# Designing a minibinder against gluconate 2-dehydrogenase subunit 3

The target is gluconate 2-dehydrogenase subunit 3 from Pseudomonadota.

Target sequence: MNGINAYKDPKLPPPIEVADGPEWVEALTILDRDVAHTLLAAARTLYPHDGLPERVYRRVILHFDRMASHSPAAAQSFAEFVDRADATMPLPFRELSESYRVAVLKEMETSAAFRLVQRSTVRFLYDDVEVWQAFGYEGASVHLGGYVARGFNDLDWLPEPPAGV

Starting binder: MSEEELEKKFKKEFKEFEKEFEKGEKRAEEISPEAGEAFKGFIGLVKARIIKEFKVRKRLIKEAYEEYLKDEGIDLEEFLKD

Computed backbone of the complex, before any changes:
């Protein structure tokens, strides 16, 4: 074991660290905090998993913030998503019950803003090693204090991925 | 751990992933058929990366075992002849 370094893919950034508690929003650079909280609620409604800690969903939103920092169009789409989510019913999205949140998403599902949020949530939530571990992925025991994590760059999924890997 | 044991372990773990992925798919289909189809496409990319991760981990386990034998002064070719 002493000659083996943890596998690191140089194309993969380190996982975004997420603060415990409410100060996680202090890591945001572009997204407004109210926008981020509504996106967090939407991500949790889109893909509800009882066994996932809030931290993994917060990490998804920090990935959205990174997208927004590199793409004004993405930033605009996130804001448009939240504007529509909050305007579809008489109460803000975060004040709705889960069933009404789903109904809002149904009303929005043909919009480009919804498609970006759905696509990006799947990308960042399900390709997260902490999520894999929560789902029961234990992997081989070759982690030696390093990383075998396979987080995606914000835009790596937008090019056509390799077939059959 | 043998390659056969690793492969069985990965297949079992992957089946657990699929159960969780089905929960995400089910919500997406509840929202709309198009959202369901989009989820299937997006999750396929994640599955491909999980499979690639297993191949990398399998190689690392083999390399770690070979390096251990080398550090102990064991000739791998001579050992495998036994």
């Amino acid at each position: 074991m002493n000659g083996i370094n943890a596998y690191k893919d140089p194309k993969l950034p380190p996982p975004i660290e997420v603060a415990d508690g409410p100060e996680w929003v202090e890591a945001l650079t572009i997204l407004d905090r109210d926008v981020a909280h509504t996106l967090l609620a939407a991500a949790r409604t889109l893909y509800p998993h009882d066994g996932l800690p809030e931290r993994v969903y917060r990490r998804v939103i920090l990935h959205f913030d990174r997208m927004a920092s590199h793409s004004p169009a993405a930033a605009q789409s996130f804001a448009e998503f939240v504007d529509r989510a909050d305007a579809t019913m008489p109460l803000p999205f975060r004040e709705l019950s889960e069933s009404y949140r789903v109904a809002v998403l149904k009303e929005m599902e043909t919009s480009a803003a919804f498609r970006l949020v759905q696509r990006s949530t799947v990308r960042f939530l399900y390709d997260d090693v902490e999520v894999w571990q929560a789902f029961g992925y234990e992997g081989a025991s070759v982690h030696l204090g390093g990383y075998v994590a396979r987080g995606f760059n914000d835009l790596d999924w937008l090019p056509e991925p390799p077939a059959g890997v | 751990m043998s390659e056969e044991e690793l492969e069985k372990k990965f297949k079992k773990e992957f089946k657990e992933f699929e159960k969780e992925f089905e929960k995400g798919e089910k919500r997406a289909e509840e929202i709309s058929p198009e959202a369901g189809e989009a989820f299937k496409g997006f999750i396929g990319l994640v599955k491909a990366r999980i499979i690639k991760e297993f191949k990398v981990r399998k190689r690392l386990i083999k390399e770690a075992y070979e390096e251990y034998l080398k550090d102990e002064g064991i000739d791998l070719e001579e050992f495998l002849k036994d």

All structures and binding outcomes here are computed, not measured.

## Mutant 1

Q: How do K9Y, F10I and F17L, in the binder's first helix, compare with the start?

A: They are predicted to diminish binding, so the start remains the incumbent. Tyr9 trades a salt bridge with target Glu138 for a hydrogen bond, while Ile10 meets target Trp157 in a shifted pose. Leu17 keeps phenylalanine's aromatic partners. The lost charge pair may matter, but no mutation is isolated.

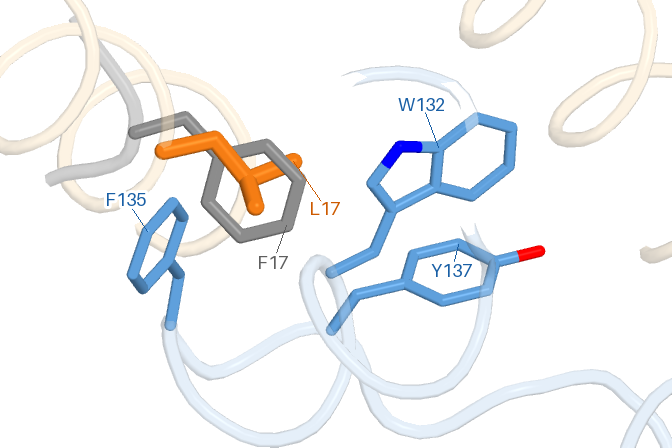
F17L beside Trp132, Phe135 and Tyr137, with the old side chain gray, the new one orange and target residues blue. Here and below, any dashes link polar atoms that lie close in one sampled model; the discussion ignores those that don't recur across predictions.

## Mutant 2

Q: What does F42S do in helix 2?

A: The calculation favors it, and it becomes the incumbent. Serine keeps the contact with target Val122 but gives up Arg119. The binder shifts, bringing its Ile61, Tyr65 and Tyr68 to target Leu155, Pro159 and Phe152, respectively. The benefit may come from this repositioning more than from serine itself.

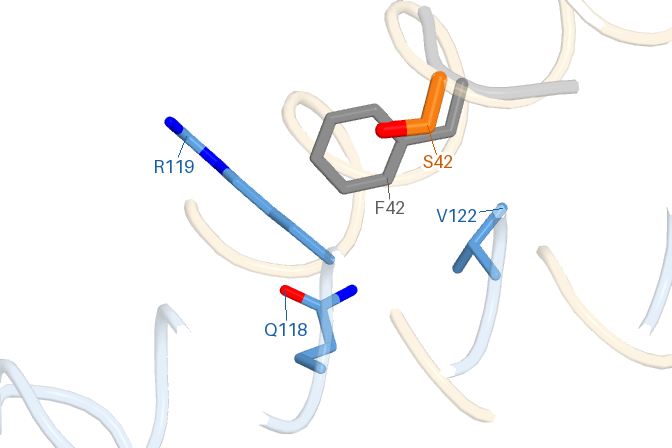
F42S with target Gln118, Arg119 and Val122.

## Mutant 3

Q: What follows from D71E in helix 3?

A: Predicted binding is essentially unchanged, and the incumbent stays. Neither acidic side chain has a lasting target contact, and the loss of a backbone hydrogen bond between binder Met1 and target Trp157 appears tolerated.

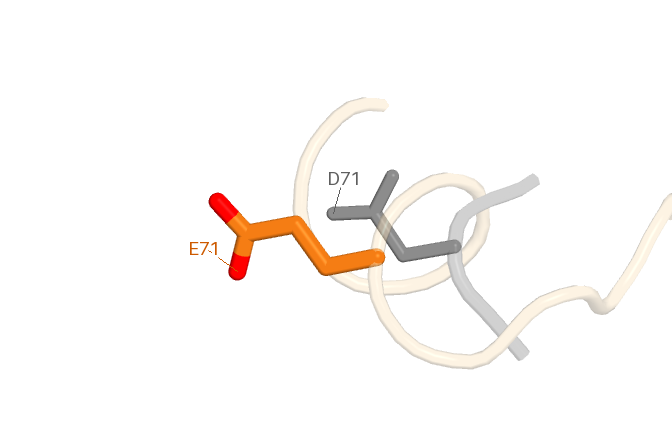
D71E, with no target residue near enough to show.

## Mutant 4

Q: How do V46A and L60H in helix 2 fare with I74L in a loop?

A: The calculation disfavors the set, which is dropped. Ala46 retains target Tyr126 but no longer reaches Asp127. His60 loses target Tyr147, and Leu74 loses Pro161 and Val165. Reduced packing is a plausible cause, though the positions' shares are unknown.

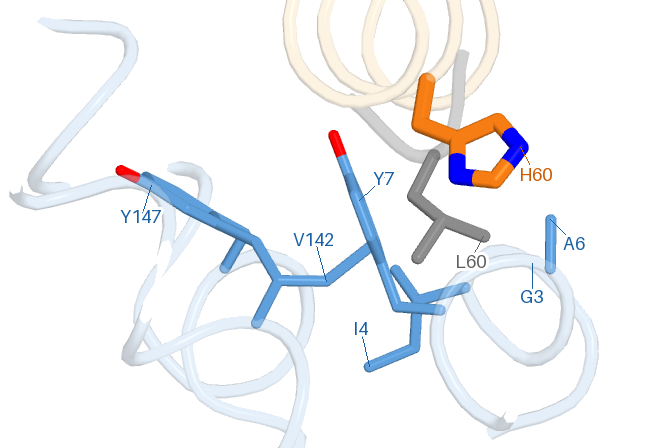
L60H with target residues including Tyr7, Val142 and Tyr147.

## Mutant 5

Q: What comes of combining F17L in helix 1 with A38Q and R49K in helix 2?

A: The combination is predicted to boost binding and becomes the incumbent. Leu17 still nestles against target Trp132, Phe135 and Tyr137. Gln38 reaches target Arg119, whereas alanine only grazed Gln118. Lys49 preserves the salt bridge to target Asp127 but leaves Trp132. F17L also appeared in disfavored mutant 1, so it cannot be credited on its own.

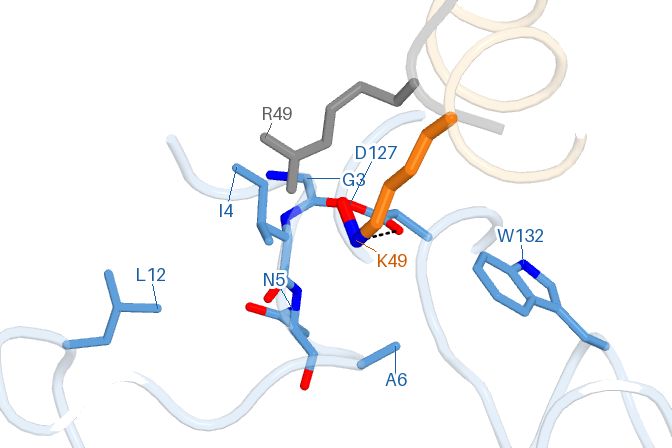
R49K with target residues including Asp127 and Trp132.

## Mutant 6

Q: Does G41K in helix 2 make a difference?

A: The calculation is indifferent, and Gly41 stays. Although the pose moves, neither residue steadily engages the target, so the added charge has no evident partner there.

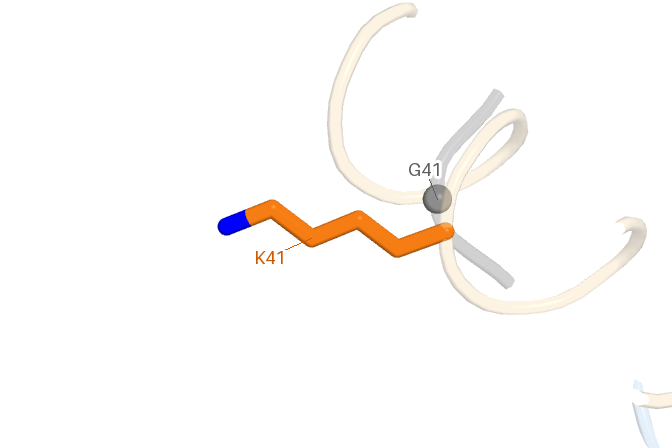
G41K, with no target residue within drawing range.

## Mutant 7

Q: What happens with E13F, E16G and F21W in helix 1, plus Q38F in helix 2?

A: Predicted binding holds level, and none is kept. Phe13 forfeits hydrogen bonds to the target backbone at Glu138 and Gly139, but removes a like-charge pairing with Glu138 and reaches Trp132. Position 16 stays peripheral, Trp21 retains target Tyr126 and Phe135, and Phe38 adds Val122. Gains and losses may cancel.

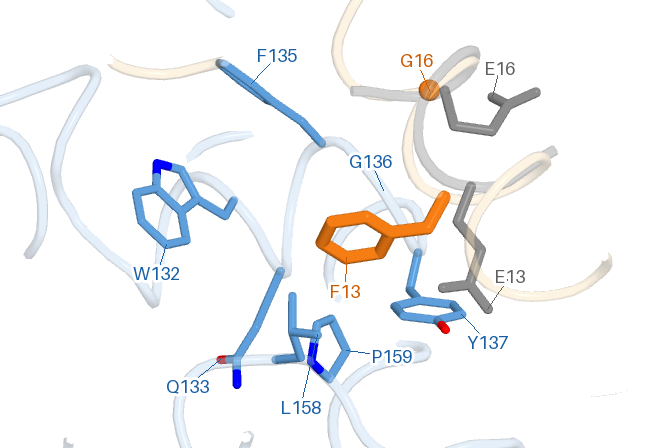
E13F and E16G near target Trp132, Gln133, Phe135 and Gly136, with the old binder overlaid on the new pose.

## Mutant 8

Q: What is the effect of R57Y in helix 2?

A: The prediction hardly moves, so Arg57 stays. A hydrogen bond to the backbone of target Gly139 gives way to tyrosine resting against Val142, perhaps an even exchange of polar for nonpolar contact.

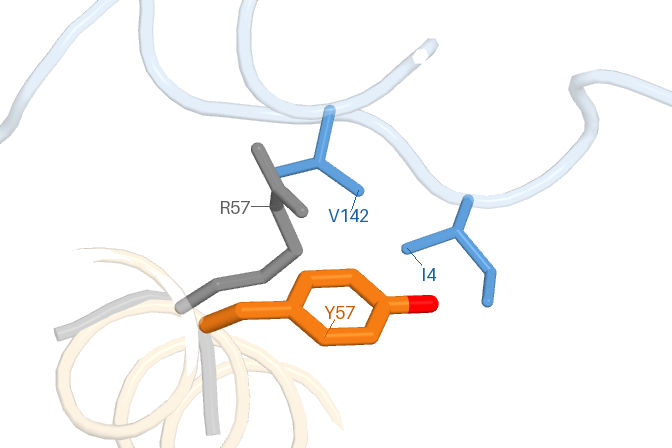
R57Y near target Ile4 and Val142, with the old binder overlaid on the new pose.

## Mutant 9

Q: How does the binder respond to L6Y in helix 1, G41K and S42F in helix 2, and A64G in a loop?

A: This mutant is favored by the calculation and takes over as incumbent. Phe42 spans target Val122, Arg123 and Asp127, where serine met only Val122. Tyr6 merely brushes the target, and Lys41 and Gly64 make no lasting contact. In the shifted pose, binder Glu34 forms a salt bridge with target Arg119, and binder Val46 and Lys49 reach Trp132 and Leu155, respectively.

Removing Phe42 was favored in mutant 2, when it had partly different partners. Its value may depend on the pose, and the accompanying mutations could also explain this gain.

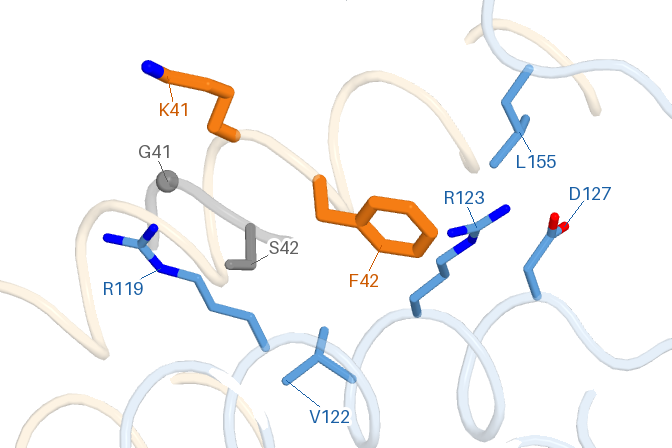
S42F and G41K with target Arg119, Val122, Arg123, Asp127 and Leu155.

## Mutant 10

Q: What do F14L, L17F and E20D in helix 1 do alongside I74V in a loop?

A: They are predicted to diminish binding sharply and are discarded. Asp20 loses glutamate's hydrogen bond to target His49, plausibly because it is one methylene shorter. Phe17 keeps the same aromatic neighbors, Leu14 loses a marginal contact with target Tyr137, and position 74 remains unengaged. The hydrogen bond is a suspect, but is not tested alone.

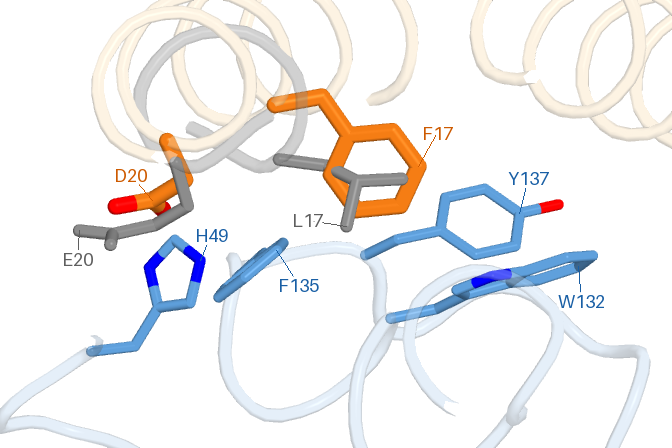
L17F and E20D with target His49, Trp132, Phe135 and Tyr137.

## Mutant 11

Q: Where do F10Y in helix 1, E34D and R57F in helix 2, and E78N in helix 4 lead?

A: Computed binding is about the same, leaving the incumbent in place. Tyr10 keeps target Tyr137, and position 78 stays uninvolved. Asp34 loses the salt bridge to target Arg119, while Phe57 holds Ala140 and Leu144 but releases Val142. A new hydrogen bond from binder Glu53 to target Tyr137 may compensate.

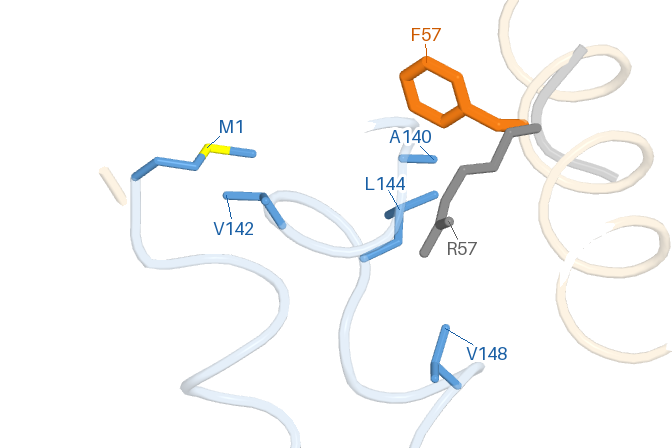
R57F with target residues including Ala140, Val142 and Leu144.

## Mutant 12

Q: What does E20I do in helix 1?

A: It is disfavored by the calculation, so Glu20 stays. Isoleucine still touches target Phe135, but its hydrocarbon side chain cannot hydrogen-bond to His49. Binder Leu17 and Phe21 also lose Phe135. This single mutation suggests that Glu20 supplies a useful polar link and may help seat its neighbors.

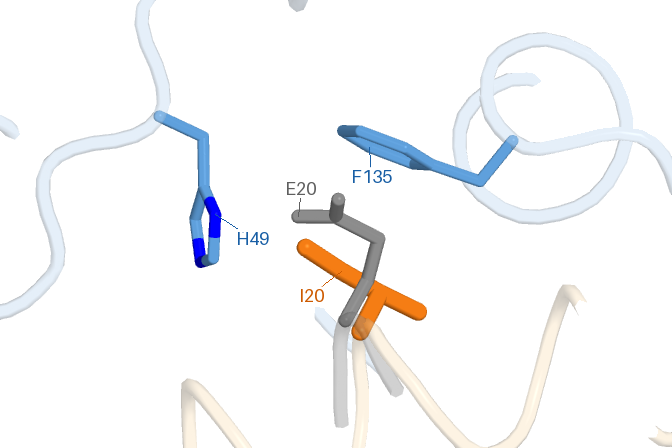
E20I with target His49 and Phe135.

## Mutant 13

Q: How do F14W in helix 1, I50W and R57I in helix 2, and F79I in helix 4 perform?

A: The calculation strongly disfavors them, and none is retained. Ile57 only skims target Ala140, losing Val142 and Leu144. Trp50 adds target Tyr147, Ile79 leaves that residue for Ala140, and Trp14 has no steady partner. Binder Lys49 also loses its salt bridge to target Asp127. The bulkier Trp50 might displace the helix, but the causes cannot be separated.

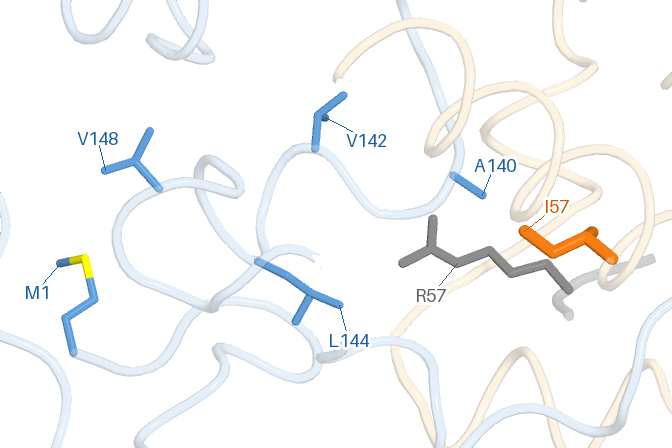
R57I with target residues including Ala140, Val142 and Leu144.

## Mutant 14

Q: What results from L60I in helix 2?

A: Predicted binding is comparable, and Leu60 remains. Isoleucine, which branches closer to the backbone, makes only glancing contact with target Leu144. Close packing here seems dispensable in this pose.

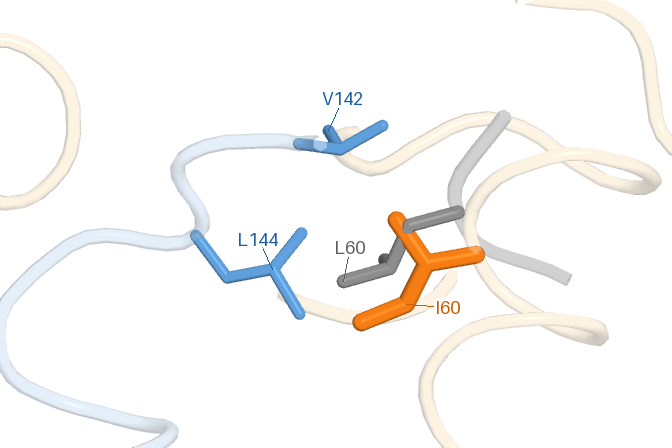
L60I with target Val142 and Leu144.

## Mutant 15

Q: What about A28Y in helix 1, A48F in helix 2 and K81H near the C-terminus?

A: Together they are predicted to diminish binding, and the incumbent stands. Tyr28 keeps target Tyr47 and adds Gln118, while positions 48 and 81 stay unengaged. The pose shifts, and binder Glu34, Lys49 and Arg57 lose target Arg119, Leu155 and Val142, respectively. Mutant 11 tolerated those same losses, so they do not fully explain the result.

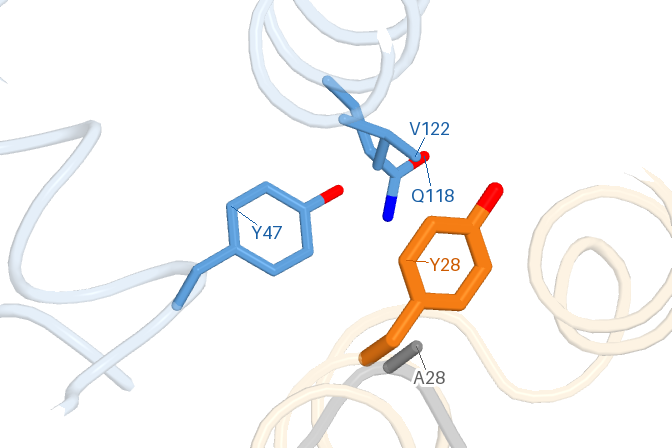
A28Y with target Tyr47, Gln118 and Val122.

## Mutant 16

Q: How does E20T in helix 1 fare with E34Y and G44V in helix 2?

A: A large drop in binding is predicted, and the mutant is set aside. Thr20 keeps target Phe135 but loses the His49 hydrogen bond, as aspartate and isoleucine did. Tyr34 replaces the salt bridge to target Arg119 with a hydrogen bond and touches Arg115. Val44 finds no partner. Position 20 probably contributes, though the others may too.

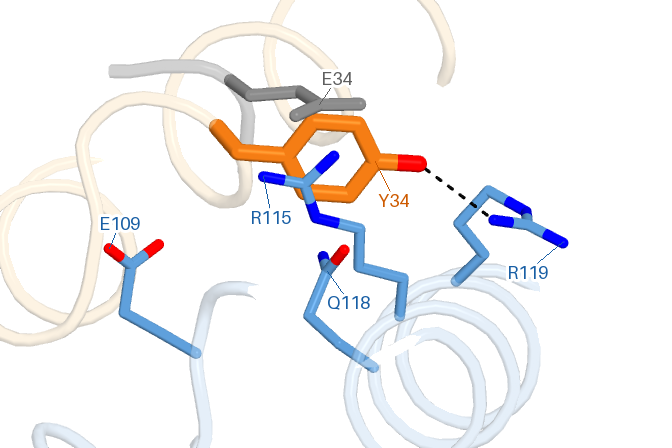
E34Y with target Glu109, Arg115, Gln118 and Arg119.

## The overall best

Mutant 9 is the best design, strongly favored over the start and with a confidently predicted interface. It carries L6Y, F17L, A38Q, G41K, R49K and A64G, with position 42 back to phenylalanine.

Final binder: MSEEEYEKKFKKEFKELEKEFEKGEKRAEEISPEAGEQFKKFIGLVKAKIIKEFKVRKRLIKEGYEEYLKDEGIDLEEFLKD

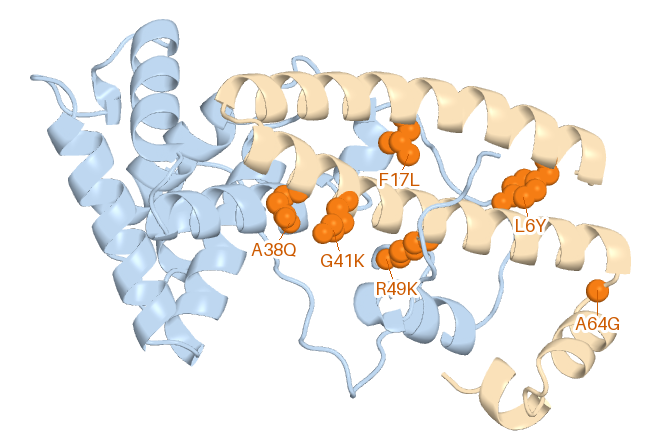
The final complex, with the target pale blue, the binder pale orange and side chains that differ from the start as orange spheres.

## What this target wants

The predictions favor a nonpolar face on binder helices 1 and 2. Phe10, Leu17, Phe21, Phe39, Ile43, Val46 and Ile50 cover the target's aromatic surface of Tyr47, Tyr126, Trp132, Phe135 and Tyr137, although not all are tested.

The clearest predicted preference is for glutamate at binder position 20, hydrogen-bonded to target His49. Every mutant replacing it is disfavored. Favored designs also keep a positive side chain at 49, opposite target Asp127, and the best ones have glutamine at 38 against Arg119.

Binder position 57 appears to accept arginine or an aromatic ring near target Val142. The preferred size at 42 seems to depend on context, and tested changes at 41 and 71 make little difference alone.

The calculations argue against shorter or nonpolar replacements for Glu20, and against trimming several packing residues at once. Added bulk is no dependable remedy, since the mutants containing Tyr28 or Trp50 gain local contacts yet are disfavored overall.